# Minibinder substitutions against ribonuclease P protein

The target was the protein component of ribonuclease P from Clostridiaceae.

Target sequence: MNRTQALKKNREFRRVYQLGKSTANRNLVLHYLKNQTDETRVGITVSKKVGKSVVRNLVKRRIKESLRELEEKLPLGYDLVWIARAGCGEADYHTLKSAVAHLLRKNFHQKRLQSSQSKNRGESQKPGN

Starting binder sequence: DMEELVDARVHFYDVYLKKSADIATYPLKNGNSVSIDLSGVTNDETMSEAMKEMVKLFNELAQ

Co-folded model of the target and the binder:
């Protein structure tokens, strides 16, 4: 059950931006919103600050491939929107894949560490769920 | 319109991550501006709430 679908419509992206949570590292912004299905949907947008359209398309393809290689790390039942920040135009594939993996681990680590450790912590950390 | 919203989000995230200003401003193509007070934003949770406010203001001001 490791299939993901694409977000295509502006309304779908806007809903994630309006209702979802967000997180970032130096390369990427990730918005995420729990949906009401067992499937995860993914949208990728590349900031104009990354470069011209040829560069932006390359970056988009690299993020898409990173998500395919990391598909088993994706949460189930989420709408995810990835935004490439300016530095992605200069980043190699390994750097972009590591940036994707970092945000997935930071926010959706529950497959491996959802056990007993976080229920009674203070609120300053993200639930990661 | 959607492209401008994406650019605004990246801008506000840049200000947040660099801690370059307490009040961040994004100029819209129509001459208006969206301003967000980031002085209370200390983590991803409070930044998420600030960005929800930003989207609301963007929708109001980007007419």

Nothing was measured in the lab: every structure and outcome below is a computed prediction.

Design 1. Asn43Asp changed a binder loop residue that had no consistent contact with the target. In the modelled complex, this was an affinity-neutral change, and the starting design remained the incumbent. Asp43 found no steady partner either, and elsewhere binder Asn59 lost its hydrogen bond to target Arg14. The added charge probably had little to act on from this position.

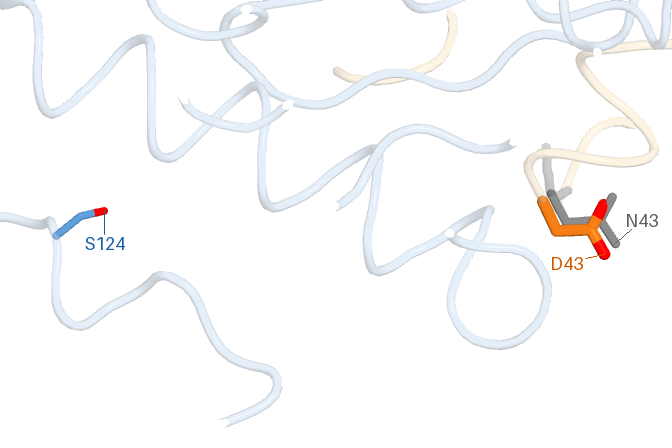
Asn43Asp is shown with target Ser124, with the old side chain in gray, the new one in orange and the target in blue. Dashes in these pictures mark polar contacts in a single prediction; the text goes by what most predictions agree on, which may be fewer bonds.

Design 2. Met2Tyr replaced a residue at the start of the binder's first helix that rested against target Asn10, Arg14 and Tyr17. What followed for predicted binding was a large impairment, and the incumbent stayed. The variant could not be placed on the target with confidence. A rigid ring may fit poorly where a flexible methionine can bend around its neighbours.

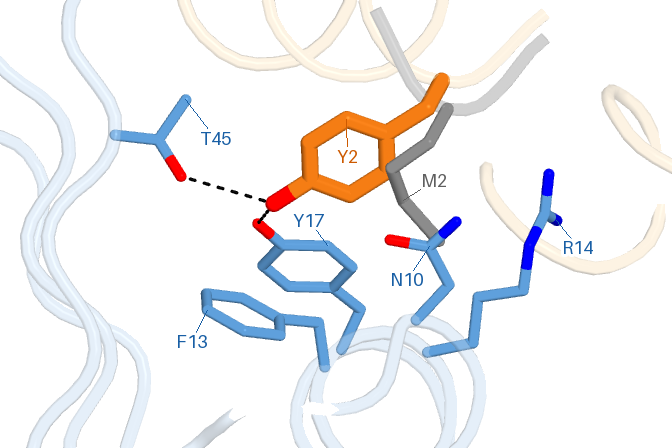
Met2Tyr is shown with target Asn10, Phe13, Arg14, Tyr17 and Thr45.

Design 3. Ser48Tyr altered the binder's second helix, where the serine lay against target Lys21 and hydrogen-bonded to the backbone and side chain of target Ser22. Predicted affinity was far lower than the incumbent's, and the substitution was dropped. No reliable binding arrangement emerged. Serine can reach a target backbone only at close range, so there was probably too little room for tyrosine.

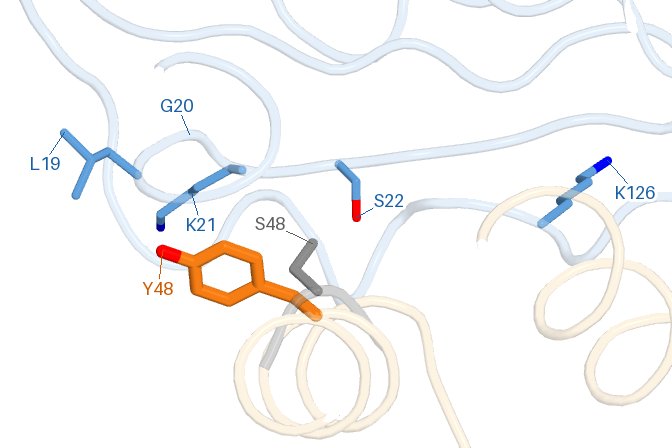
Ser48Tyr is shown with target Leu19, Gly20, Lys21, Ser22 and Lys126.

Design 4. Asn59Asp changed a residue late in the second helix that hydrogen-bonded to target Arg14. The variant gained predicted affinity and became the incumbent. Asp59 formed a salt bridge with the same arginine, although binder Val6 lost contact with target Tyr17. Aspartate has nearly the shape of asparagine, so the likely benefit was a complementary charge in a place that already suited the side chain.

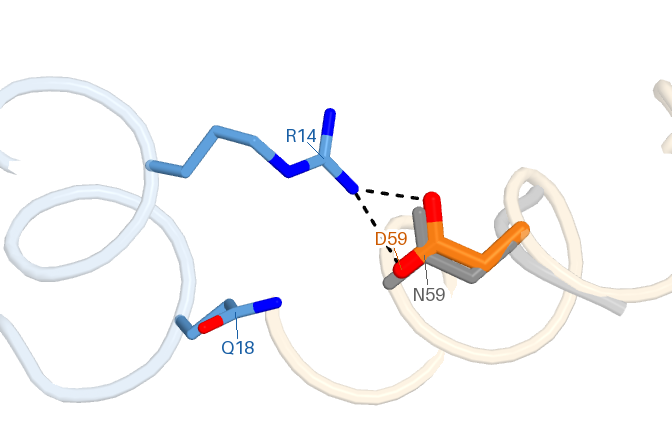
Asn59Asp is shown with target Arg14 and Gln18.

Design 5. Asp44Leu replaced a second-helix residue that touched and hydrogen-bonded to target Thr23 and formed a salt bridge with target Lys106. This was computed to be a strongly affinity-reducing change, and it was not kept. The complex was too uncertain for new contacts to be read. Leucine can make neither polar interaction, but whether that loss or its own shape was responsible remained unclear.

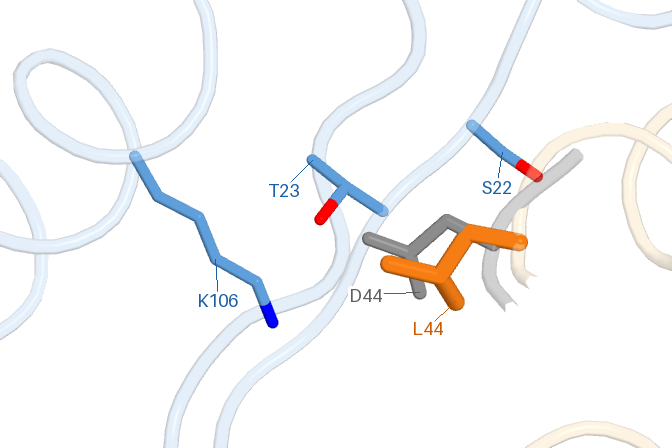
Asp44Leu is shown with target Ser22, Thr23 and Lys106.

Design 6. Leu17Phe enlarged a first-helix residue that only grazed target Ala24, Asn25 and Arg85. Essentially no net effect on binding was predicted, so Leu17 stayed. The phenylalanine packed against all three residues, and binder Val6 regained contact with target Tyr17. However, binder Tyr13 lost its packing against target Ser22 and its hydrogen bonds to the backbone of Ser22 and Thr23. The gains and losses may have cancelled.

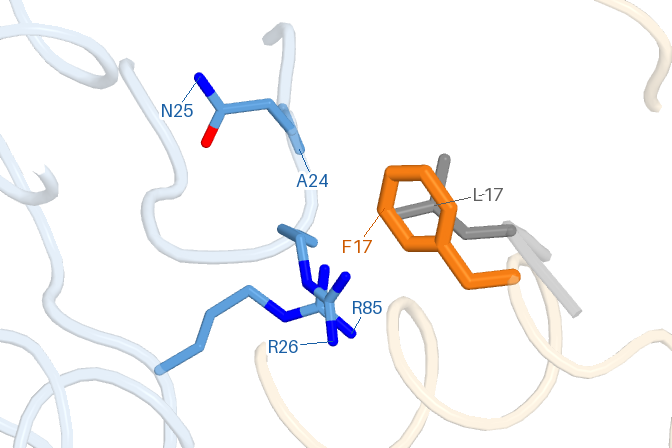
Leu17Phe is shown with target Ala24, Asn25, Arg26 and Arg85.

Design 7. Asp7Glu lengthened an acidic first-helix residue that made only glancing contact with target Ser47 and Lys49. Predicted affinity was higher than the incumbent's, and the substitution was carried forward alongside Asn59Asp. Glu7 lay against target Ser47 and Lys48, hydrogen-bonding to Ser47 and to the backbone of Lys48. Binder Val10 also gained contact with Ser47. The extra methylene group probably brought the carboxylate within reach of these partners.

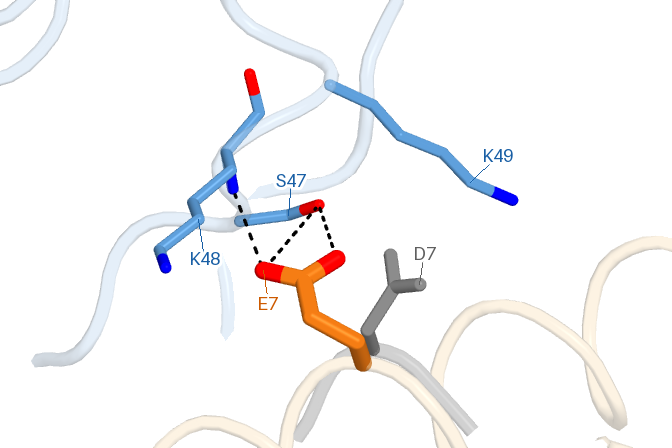
Asp7Glu is shown with target Ser47, Lys48 and Lys49.

Design 8. Met51Val changed a second-helix residue that lightly brushed target Ser22. The variant lost a great deal of predicted affinity and was discarded. Val51 made only marginal contact with target Ser22 and His31, while binder Arg9 gained a hydrogen bond to target Tyr17. These contacts did not explain the loss. One possibility is that valine, shorter and less favorable in a helix, disturbed the binder's own structure.

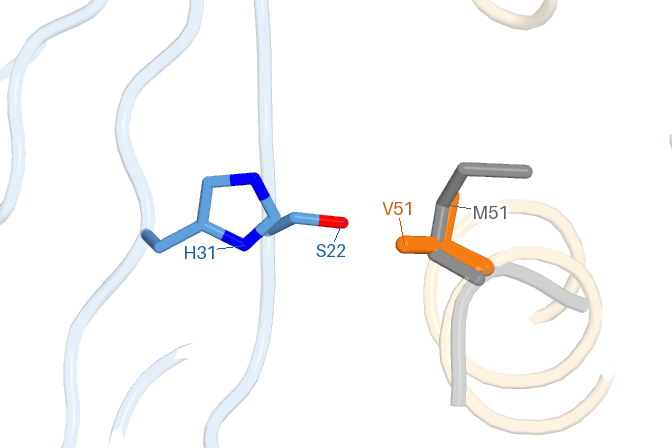
Met51Val is shown with target Ser22 and His31.

Design 9. Lys18Asn removed a positive charge from a first-helix position with no stable target contact. For the modelled complex, the change was affinity-neutral, and the incumbent was retained. Asn18 likewise had no lasting partner. Elsewhere, binder Val6 met target Tyr17 and binder Glu45 formed a salt bridge with target Lys21, without evident benefit. Position 18 probably contributed little to the interface.

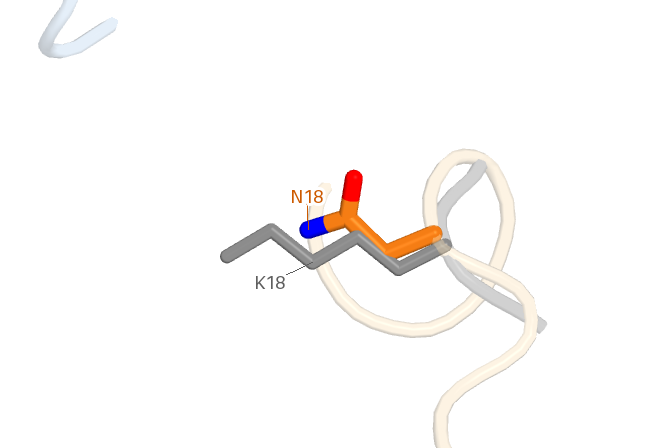
Lys18Asn is shown with no target residue close enough to be drawn.

Design 10. Glu7Gly removed the binder side chain that packed against and hydrogen-bonded to target Ser47 and Lys48. The predicted consequence for binding was severe impairment, and Glu7 stayed. The variant's position on the target was uncertain. The earlier aspartate had supported a complex while making little contact, so lost contacts were probably only part of the cause. Glycine may also have destabilized the first helix.

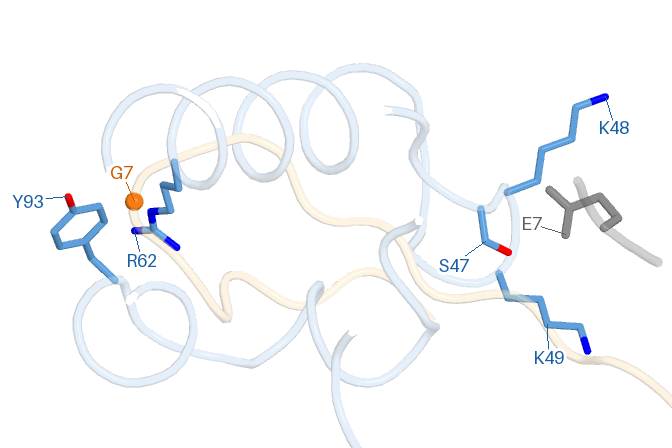
Glu7Gly, laid onto the earlier design's pose, is shown with target Ser47, Lys48, Lys49, Arg62 and Tyr93.

Design 11. Asp14Gln replaced a first-helix residue that formed salt bridges with target Lys49 and Arg85. Against the incumbent, computed affinity was lower, and the variant was set aside. Gln14 kept only a faint contact with Arg85, and binder Val10 lost its contact with target Ser47. A neutral amide was probably a poor stand-in for a carboxylate shared between two basic side chains.

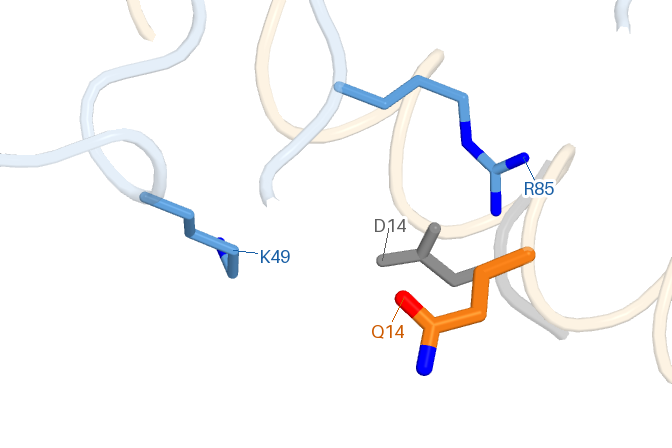
Asp14Gln is shown with target Lys49 and Arg85.

Design 12. Ser48Gln changed the binder serine that sat against target Lys21 and hydrogen-bonded to the backbone of target Ser22. The variant lost predicted affinity and was not adopted. Gln48 still touched Lys21 but bonded to the backbone of target Gly20 instead. Binder Tyr13 lost its packing against target Ser22 and Thr23 and its hydrogen bond to the Thr23 backbone. Together with Ser48Tyr, this suggested that larger side chains here disturb a close fit against the target strand.

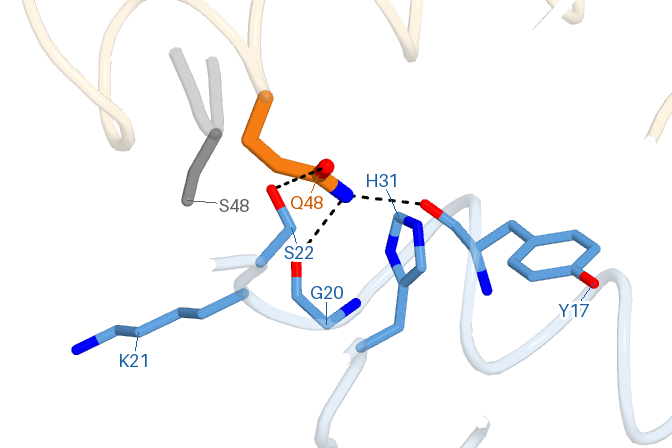
Ser48Gln is shown with target Tyr17, Gly20, Lys21, Ser22 and His31.

Design 13. Lys52Thr replaced a second-helix residue that leaned on target Leu19. This was an affinity-reducing change in the prediction, so Lys52 stayed. Thr52 no longer reached Leu19 and only skimmed target Gln18. The lysine's long hydrocarbon stem probably supplied nonpolar packing that the short, branched threonine could not.

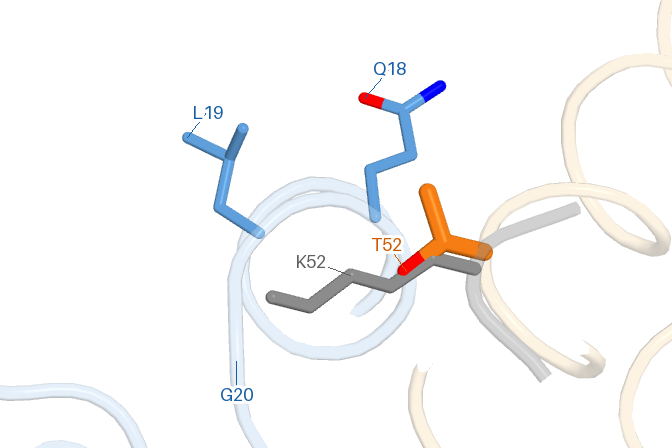
Lys52Thr is shown with target Gln18, Leu19 and Gly20.

Design 14. Met2Trp changed the binder methionine that, in the incumbent, contacted target Asn10, Phe13 and Arg14. A large impairment of predicted binding followed, and the incumbent stood. Trp2 packed against target Asn10, Phe13 and Tyr17, while binder Leu5 picked up contact with Arg14. The contacts alone did not account for the drop. Since tyrosine also fared badly, the site probably suits a slender, flexible chain better than a bulky ring.

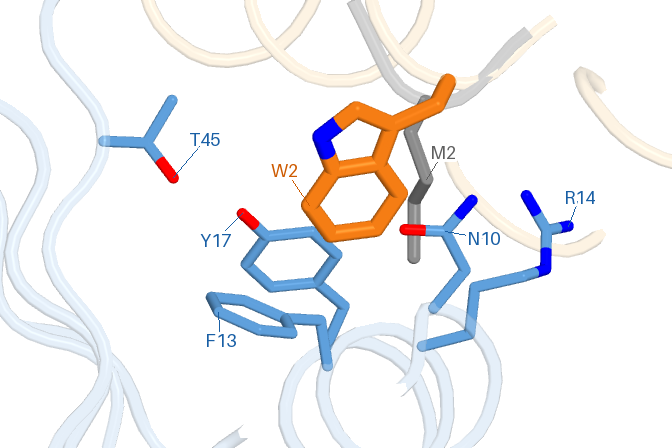
Met2Trp is shown with target Asn10, Phe13, Arg14, Tyr17 and Thr45.

Design 15. Arg9Ile replaced a first-helix residue that lay against target Tyr17 and His31 and hydrogen-bonded to the histidine. Predicted affinity was far higher, and this variant became the incumbent. Ile9 gave up the hydrogen bond, kept both packing contacts and added target Ile83. Elsewhere, binder Asp44 ceased to pack against target Thr23. A compact hydrophobic side chain probably suited this largely nonpolar patch better, and removing a positive charge next to a strongly basic target may also have helped.

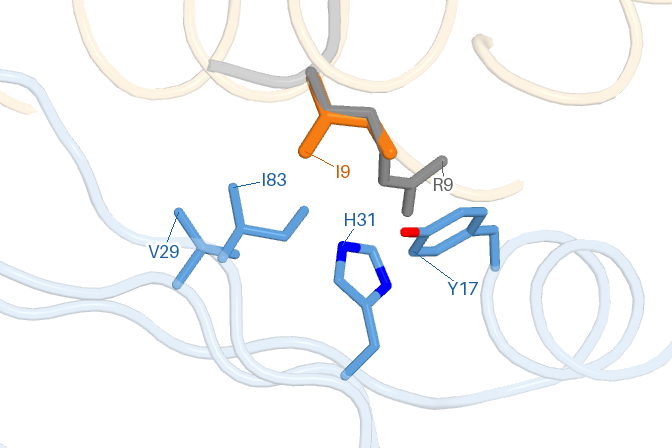
Arg9Ile is shown with target Tyr17, Val29, His31 and Ile83.

Design 16. Asp44Ile replaced the binder aspartate that hydrogen-bonded to target Thr23 and paired with target Lys106. The variant roughly kept its predicted affinity, and the incumbent was unchanged. Ile44 traded both polar interactions for packing against Thr23, and binder Ser48 lost contact with target Lys21. The salt bridge therefore seemed dispensable here. The contrast with Asp44Leu could reflect isoleucine's different branching or the support of Glu7 and Ile9, which the leucine variant lacked; these designs did not separate the two explanations.

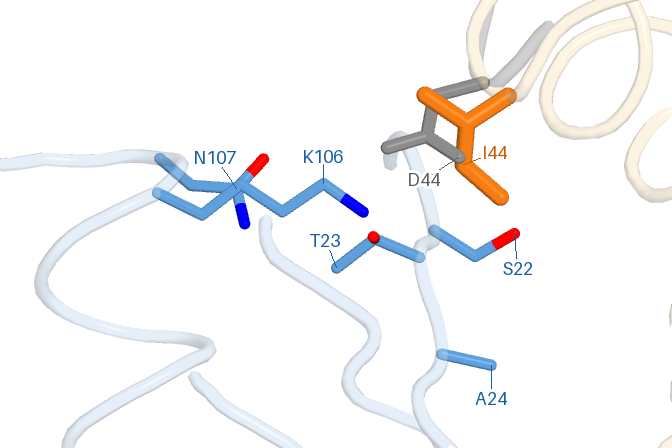
Asp44Ile is shown with target Ser22, Thr23, Ala24, Lys106 and Asn107.

The best design overall was design 15, which carried Asp7Glu/Arg9Ile/Asn59Asp. It was predicted to bind far better than the starting design, and its interface was modelled with confidence.

Final binder sequence: DMEELVEAIVHFYDVYLKKSADIATYPLKNGNSVSIDLSGVTNDETMSEAMKEMVKLFDELAQ

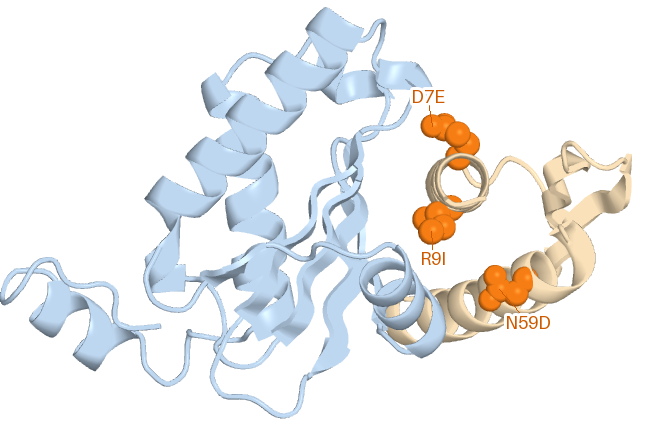
The whole final complex is shown with the target in pale blue, the binder in pale orange and the side chains changed by Asp7Glu/Arg9Ile/Asn59Asp as orange spheres.

Against this target, the predictions favored hydrophobic packing combined with well-placed acidic side chains. Binder position 9 did best with isoleucine against target Tyr17, His31 and Ile83. Aspartate was preferred to a neutral amide at position 14, facing target Lys49 and Arg85, and at position 59, facing target Arg14. Position 7 favored glutamate, long enough to hydrogen-bond to target Ser47 and the Lys48 backbone. The predictions also favored keeping a flexible methionine at binder position 2, a small serine at 48 beside target Lys21 and Ser22, and a long lysine at 52 against target Leu19. Binder Tyr13 lay along the target strand from Ser22 to Ala24, and binder Leu5 and Val55 rested against target Tyr17, but none of the three was varied.

The predictions argued against aromatic rings at binder position 2, larger side chains at 48, glycine at 7, valine at 51 and threonine at 52. Aspartate remained the cautious choice at 44, where isoleucine was tolerated in one background and leucine was strongly disfavored in another. Charge changes at positions 18 and 43, which had no steady target partner, brought no predicted benefit, and neither did extra packing at 17 that came with a loss of Tyr13 contacts.